# Mutating a minibinder against a Ruminococcus DUF2344 protein

The target is a DUF2344 domain-containing protein from Ruminococcus.

Target sequence: MLKIRTVYEKRDRAKYISHLDLNRCMQRAFRRAKLPIWYSEGFNPRLYLMFPLALSLGFESVCEIMDFNLRELVPFAELQDRLNAVLPEGLRIRHAAEPVKKHTEIGFADYLLELEAWEGFSAAWDGFLARESILIQRTNKRKQLVQTEIRPQIQCLSCQQDGTQVQLGLRLPAGAQTNLNPTAVLDAMQELEPGTDFSVNRVLREKIICHDGTVFF

Starting binder sequence: DEEREELREMMLEMAPGEEDKKLVEDFFEEVAEEFIRWVRENFGEDPDSELYFSFFYQFLAER

Structure prediction before any mutation:
């Protein structure tokens, strides 16, 4: 059993593939590529297929992670080429290697948001981030609405506005312990800042970041 | 039962979007016993609990 980690992108029309359908798509790709996939031993053998950090439907990414196992060695470049030959447009393996870091080391994700907004967006965003507290409502395990503080979780990497076009770079918590979706941040801004009127044209996950600040792959 | 509820909460936290949270909310209680048994049978008694979200999608995809 040989552990494999692939980094793949999900772009263009592929951004509308649900995670459930993505799972099915990748399983079909393994069969079509005739890869020597490792299955669990026993009466009903099962595929090991792991996505350490799933992507929201409609988001794009250049840094998605898919882990699986092989029964026998396939050179990484050949593995990549064989998968890419059968994957649908918008899904592409960028890299294949033996995994080194554990999925529990994931701490953040970097997003690039492309917005269409009024010319005052950048000033309103600065005002939003100047708040000492930003509370959002979330549902706890008892299905109760509770308020959650998110201001410390928001790292703004960049904010550039050219007319009505805004590019916003955010680093947000990601992983098993804490996840903050960029949509929740923007929703909080619209709720708390009067007169905000923008639409989201694109969300791109650019990097997955470990707790120690290094890039996860 | 406490462990089941803790697992459900972690899966909801790991869900990337509202569609994924709804999937957990709609189906986890219905299939939790079968799903947990399926995980134990295929991946052992003590898989990392963070892996259960990915296992859940595989479980549903294969049904």
């Amino acid at each position: 059993m040989l552990k494999i980690r692939t980094v793949y992108e999900k772009r263009d029309r592929a951004k509308y593939i649900s995670h459930l359908d993505l799972n099915r798509c990748m399983q079909r790709a393994f069969r079509r590529a005739k890869l020597p996939i490792w299955y669990s031993e026993g009466f009903n053998p099962r595929l090991y297929l792991m996505f350490p950090l799933a992507l929201s439907l409609g988001f794009e990414s250049v840094c998605e992670i898919m882990d699986f196992n092989l029964r026998e060695l396939v050179p990484f470049a050949e593995l990549q080429d064989r998968l890419n030959a059968v994957l649908p447009e918008g899904l592409r393996i960028r890299h294949a290697a033996e995994p080194v870091k554990k999925h529990t080391e994931i701490g953040f994700a970097d997003y690039l948001l492309e917005l269409e907004a009024w010319e005052g967006f950048s000033a309103a965003w600065d005002g939003f981030l100047a708040r000492e507290s930003i509370l959002i409502q979330r549902t706890n395990k008892r299905k109760q609405l509770v308020q959650t503080e998110i201001r410390p979780q928001i790292q703004c990497l960049s904010c550039q506005q050219d007319g009505t076009q805004v590019q916003l770079g955010l680093r947000l918590p990601a992983g098993a312990q804490t996840n903050l979706n960029p949509t929740a941040v923007l929703d909080a801004m619209q709720e708390l800042e009067p007169g905000t009127d923008f639409s989201v044209n694109r969300v791109l996950r650019e990097k997955i970041i470990c707790h120690d600040g290094t890039v996860f792959f | 039962d406490e462990e089941r509820e803790e697992l459900r909460e972690m899966m909801l936290e790991m869900a990337p979007g509202e569609e994924d949270k709804k999937l957990v909310e709609d189906f986890f209680e219905e299939v939790a016993e079968e799903f947990i048994r399926w995980v134990r049978e295929n991946f052992g008694e003590d898989p990392d609990s963070e892996l259960y979200f990915s296992f859940f999608y595989q479980f549903l995809a294969e049904r």

All structures and binding outcomes described here are computed, not measured.

## Round 1: E50H

With E50H, the binder ranks higher than the starting design and becomes the current lead. On binder helix 3, Glu50 rests against target His103, whereas His50 meets target Ala176. Binder Phe43 also gains contact with target Ser40. A largely neutral ring may suit this spot better than a carboxylate.

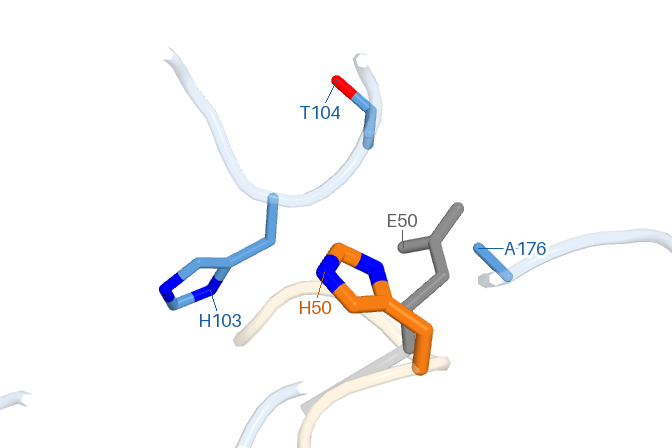
E50H with target His103, Thr104 and Ala176, showing the old side chain in gray, the new one in orange and target residues in blue. These views use one predicted model apiece and draw its polar contacts as dashes; the text goes by what most predictions agree on, which may be fewer bonds.

## Round 2: M10Q, M14Q and L51E

Together, M10Q, M14Q and L51E are expected to enhance affinity, and all are kept. On binder helix 1, position 10 has no lasting target contact either way, and position 14 stays against target Ala176. On helix 3, Glu51 preserves the leucine's contact with target Met50, reaches target His103 and hydrogen-bonds to target Tyr48. Binder Asn42 and Asp48 gain hydrogen bonds to target Ser40 and His103, respectively. These polar links may help, but no single mutation can take the credit.

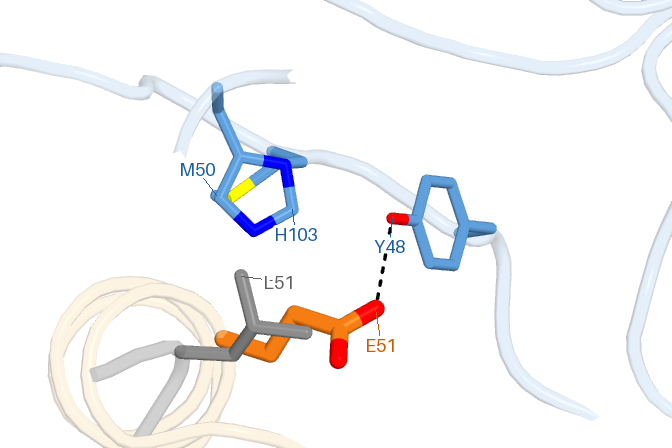
L51E with target Tyr48, Met50 and His103.

## Round 3: E13D, E51D and E62I

The variant carrying E13D, E51D and E62I ranks far lower than the current lead and is dropped. It cannot be placed reliably on the target. In the lead, binder Glu13 hydrogen-bonds with target Asn179, Glu51 with target Tyr48, and Glu62 forms a salt bridge with target Arg46. Aspartate has a shorter reach and isoleucine has no charge, so any of these changes could contribute.

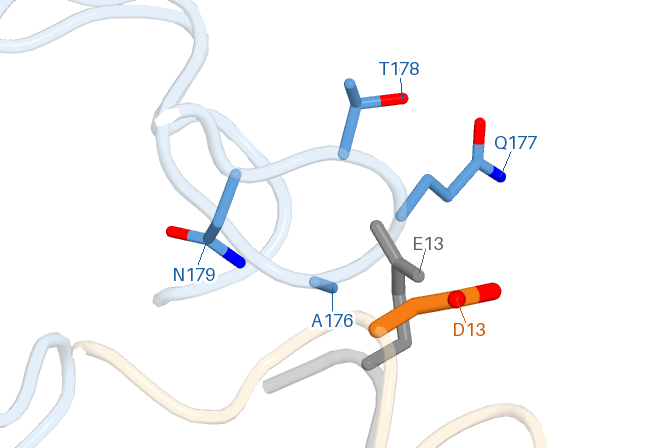
E13D with target Ala176, Gln177, Thr178 and Asn179.

## Round 4: F55E

F55E is predicted to destabilize the complex severely, so the lead stands. Phe55, on binder helix 3, lies against target Tyr48, while the mutant has no dependable binding geometry. A charge is probably costly where an aromatic ring covered the target's surface.

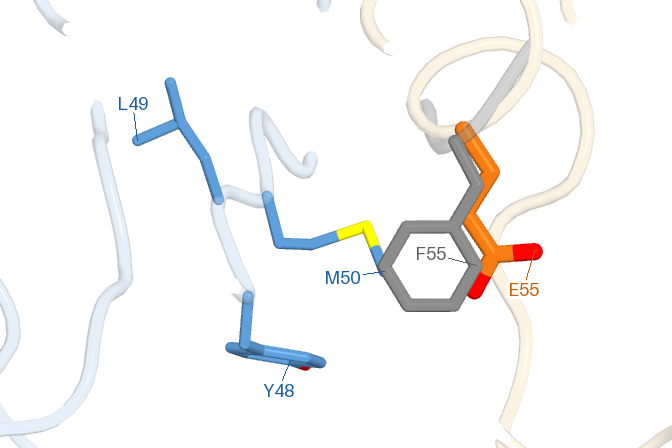
F55E with target Tyr48, Leu49 and Met50.

## Round 5: Y57L

The Y57L variant is expected to be a much weaker binder and is set aside. Binder Tyr57 spans His19 and Leu20 on a target helix, but leucine reaches only His19. Binder Asp48 also loses its hydrogen bond to target His103. Despite new contacts from binder Phe53 and Ala61, the broad ring seems hard to replace.

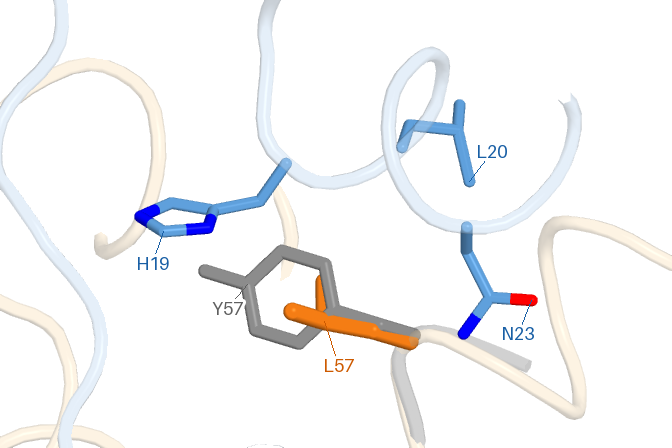
Y57L with target His19, Leu20 and Asn23.

## Round 6: P16A, E41P and Q58Y

Combining P16A, E41P and Q58Y is expected to reduce affinity sharply, and none is kept. No trustworthy complex emerges. In the lead, binder Pro16 nestles against target Ala54, Leu55 and Ser56, Glu41 grazes target Gly42, and Gln58 hydrogen-bonds to the backbone of target Leu47. A looser loop, a proline disturbing helix 2 or crowding at position 58 could each be responsible.

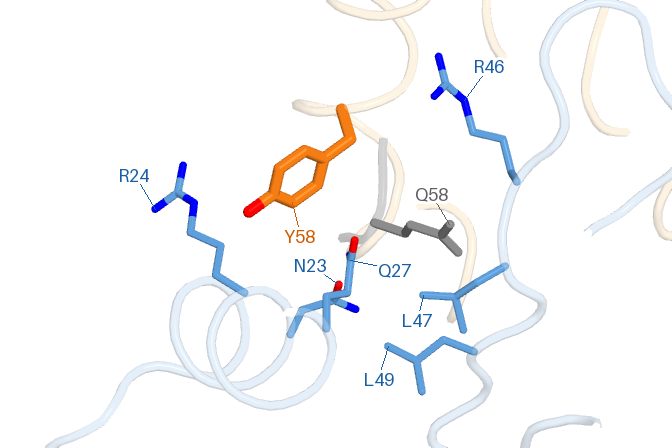
Q58Y overlaid on the lead's pose, with target Asn23, Arg24, Gln27, Arg46, Leu47 and Leu49.

## Round 7: E9D

E9D is predicted to stabilize the complex and joins the current lead. Both acids on binder helix 1 touch target Lys141, but aspartate also forms a salt bridge with it. The shorter side chain may position the charge better. Binder Ala61 additionally picks up target Asn23.

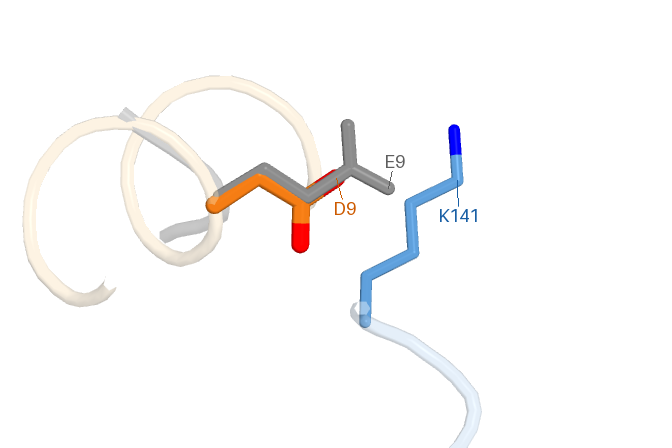
E9D with target Lys141.

## Round 8: E19D, D20T and A61W

With E19D, D20T and A61W, the design ranks far lower and is discarded. Its placement on the target is uncertain. In the lead, binder Glu19 contacts target Leu57, Asp20 brushes target His19, and Ala61 sits against target Asn23 and Arg24. Tryptophan may be too bulky there, though this round cannot separate the effects.

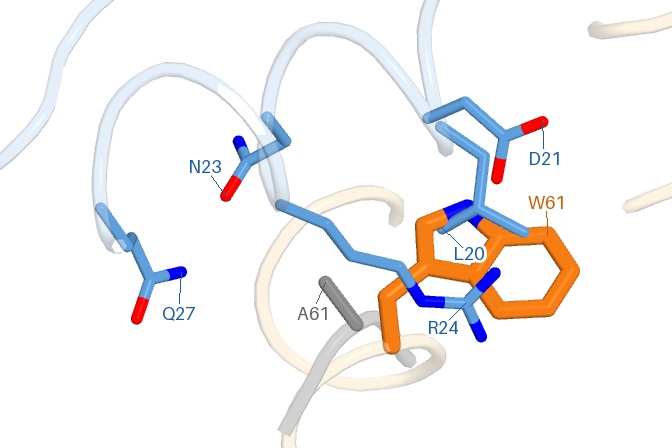
A61W overlaid on the lead's pose, with target Leu20, Asp21, Asn23, Arg24 and Gln27.

## Round 9: K21Y

The K21Y mutant is predicted to bind more weakly, leaving the lead unchanged. Neither side chain at this helix 2 position holds a contact with the target. Yet binder Glu13 loses its contact with target Gln177 and its hydrogen bond to the backbone of target Asn179, and binder Glu51 loses its bond to target Tyr48. The effect appears indirect.

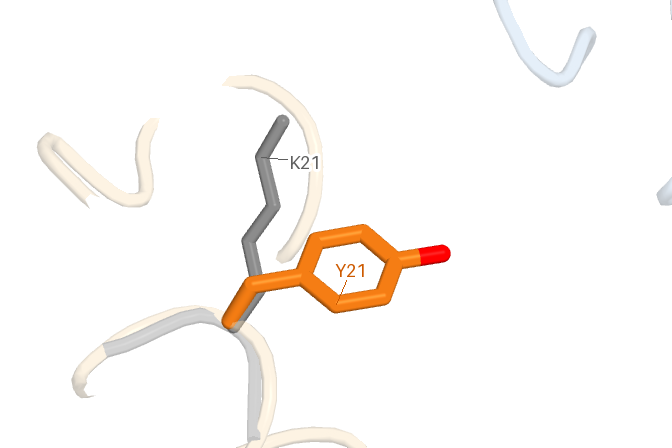
K21Y, with no target residue near enough to draw.

## Round 10: P47V

P47V ranks higher and is carried forward. This binder loop position has no persistent target contact before or after. Elsewhere, binder Gln10 gains a hydrogen bond to the backbone of target Ala176, and Phe55 reaches target Met50. Meanwhile, binder Glu13 lets go of target Gln177, and Asp48 of target His103. Removing proline may let the helices settle differently, but the contacts give no direct explanation.

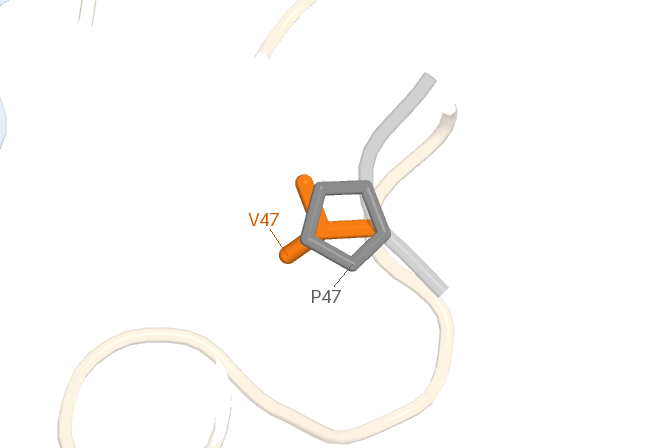
P47V, with no target residue near enough to draw.

## Round 11: H50L, S54V and E62L

H50L, S54V and E62L are jointly predicted to destabilize the complex greatly and are not adopted. The variant finds no convincing docked arrangement. In the lead, binder His50 touches target Ala176, Ser54 contacts target Met50 and hydrogen-bonds to the backbone of target Phe51, and Glu62 pairs with target Arg46. Nonpolar side chains cannot supply that hydrogen bond or salt bridge, which may explain the drop.

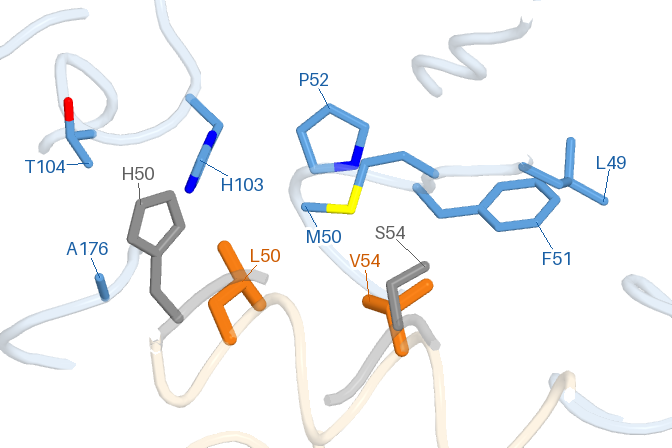
H50L and S54V with target Leu49 to Pro52, His103, Thr104 and Ala176.

## Round 12: F43I

F43I is expected to reduce affinity, so phenylalanine stays. From binder helix 2, Phe43 leans on target Leu47 and Tyr48. Isoleucine only skims these and target Ser40 and Arg46, and binder Asn42 loses its hydrogen bond to target Ser40. The smaller, branched side chain probably fills the space less well.

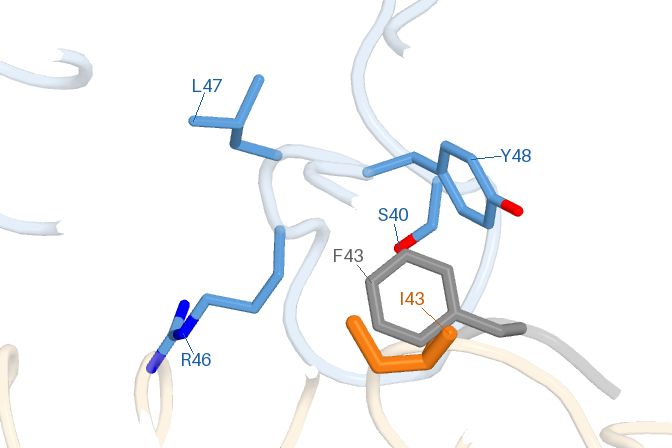
F43I with target Ser40, Arg46, Leu47 and Tyr48.

## Round 13: E19D

On its own, E19D ranks far lower and is rejected. Either acid makes only glancing contact with target Leu57. Binder Gln10 loses its bond to target Ala176, but other hydrogen bonds appear, so the contacts do not explain so large a fall. This mutation may also have contributed in round 8.

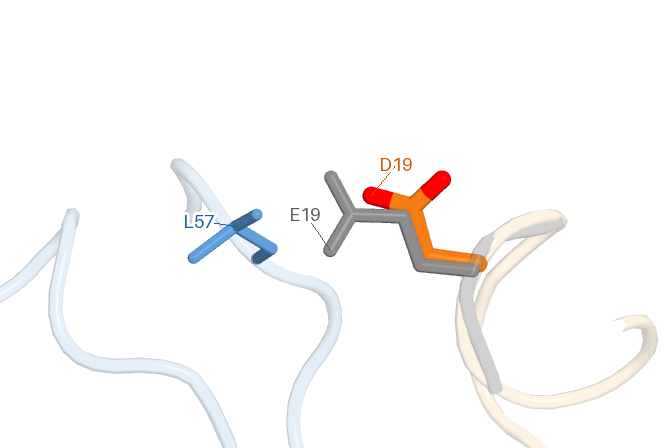
E19D with target Leu57.

## Round 14: F43L

F43L is expected to make a weaker binder, and the lead holds. Leucine keeps the contact with target Tyr48 but gives up target Leu47. Binder Asp48 and His50 gain hydrogen bonds, while the contacts that binder Gln10 and Phe55 acquired in round 10 disappear. Taken with F43I, this suggests that the ring's size and shape matter beyond hydrophobicity.

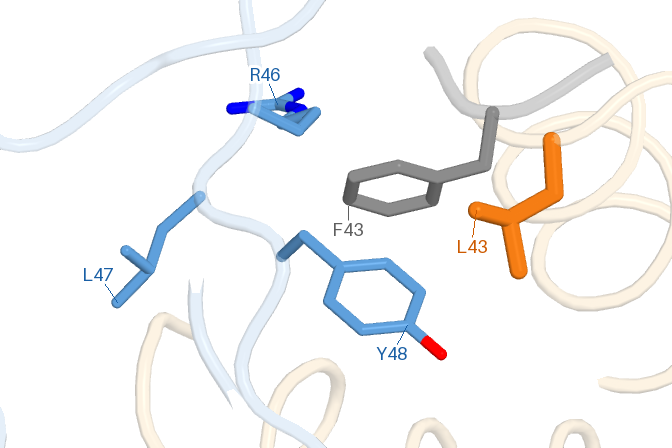
F43L with target Arg46, Leu47 and Tyr48.

## Round 15: A61M

With A61M, the design is predicted to bind more weakly and is not retained. Methionine adds target Leu20 to alanine's contacts with target Asn23 and Arg24. Other contacts form too, but binder Gln10 loses its bond to target Ala176 and Phe55 leaves target Met50. Extra bulk may shift helix 3 enough to outweigh the gains.

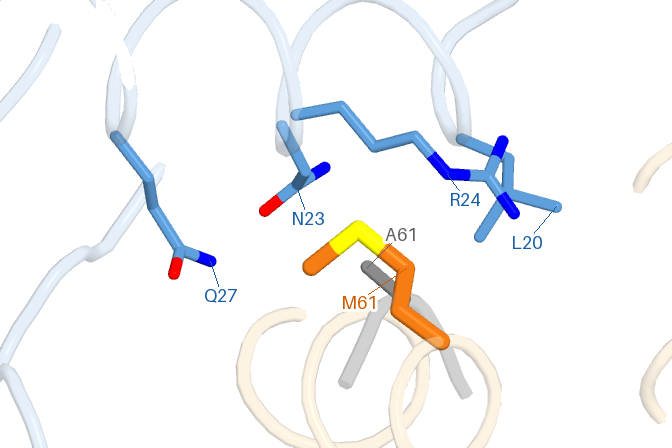
A61M with target Leu20, Asn23, Arg24 and Gln27.

## Round 16: P16H

P16H is expected to reduce affinity greatly, so proline remains. In its binder loop, Pro16 fits against target Ala54, Leu55 and Ser56, and its backbone hydrogen-bonds to target Ser56 and Asn181. Histidine retains only the Asn181 bond and lies against target Asn179, whose backbone loses a bond from binder Glu13. Proline's compact, rigid ring probably both fits this surface and orients the loop.

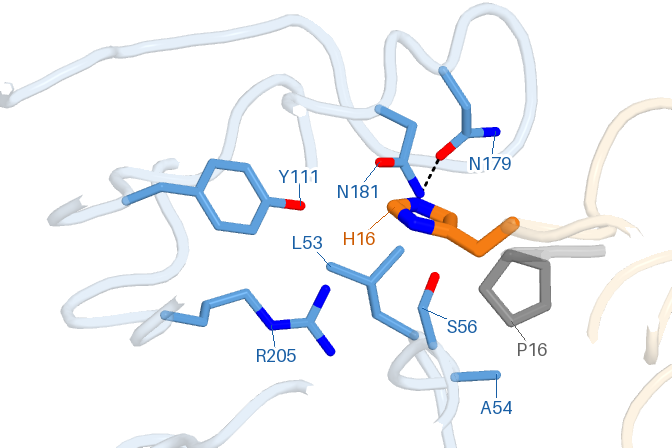
P16H with nearby target residues, including Ala54, Ser56, Asn179 and Asn181.

## Round 17: D20N, Q58F and A61V

The combination of D20N, Q58F and A61V ranks far lower and is dropped. Its bound structure cannot be modelled reliably. Binder Asp20 only grazes target His19 in the lead. Phenylalanine cannot reproduce the hydrogen bond from binder Gln58 to target Leu47, and valine adds bulk beside target Asn23 and Arg24. Both are plausible causes, but neither is isolated.

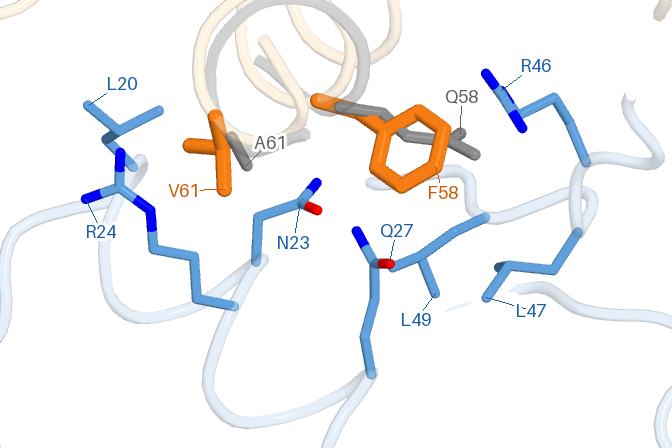
Q58F and A61V overlaid on the lead's pose, with target residues including Asn23, Arg24, Arg46 and Leu47.

## Round 18: E62F

E62F is predicted to destabilize the complex markedly and is not kept. Binder Glu62 trades its salt bridge with target Arg46 for ring contacts with target Arg24 and Gln27, and contacts shift elsewhere. Isoleucine and leucine at this position also appear in variants that rank far lower, consistent with a need for the negative charge.

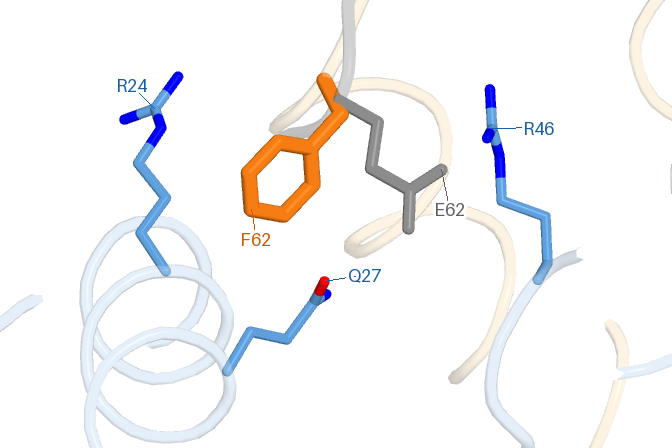
E62F with target Arg24, Gln27 and Arg46.

## The final design

The best design is the lead from round 10, which ranks far higher than the start and has a confidently predicted interface. It carries E9D, M10Q, M14Q, P47V, E50H and L51E.

Final binder sequence: DEEREELRDQMLEQAPGEEDKKLVEDFFEEVAEEFIRWVRENFGEDVDSHEYFSFFYQFLAER

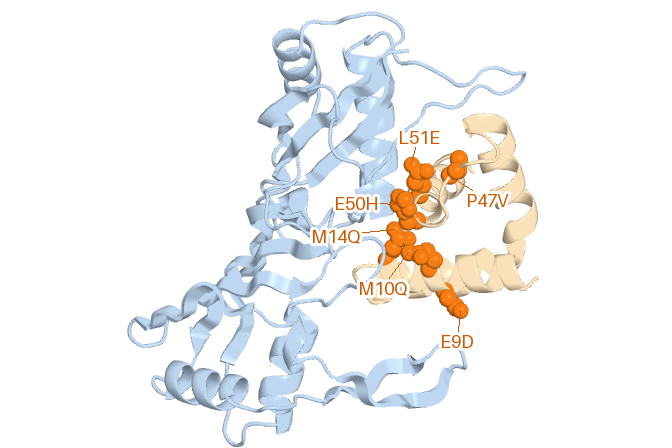
The final complex, with the target in pale blue, the binder in pale orange and side chains that differ from the start as orange spheres.

## What this target wants from a binder

The predictions favor an interface built around binder helix 3 and supported by aromatic rings: Phe55 on target Tyr48 and Met50, Tyr57 on target His19 and Leu20, and, from helix 2, Phe43 on target Leu47 and Tyr48. They also favor an acid at binder position 62 for target Arg46, a small residue at 61, and proline at 16 against target Ala54 to Ser56. Binder Glu13, Ser54 and Gln58 hydrogen-bond to the target's backbone and look worth keeping, although they are changed only in combinations.

Around this core, the predictions prefer binder Asp9, Val47 and His50, plus Gln10, Gln14 and Glu51 as a group. The reasons are less certain, since the Asp9 salt bridge and the Glu51 hydrogen bond are absent from the final model.

They disfavor replacing the interface rings with aliphatic or charged groups, swapping the polar anchors for hydrophobic ones, and enlarging binder Ala61. Even binder Glu19 and Lys21, with little or no target contact, are not predicted to be free to change.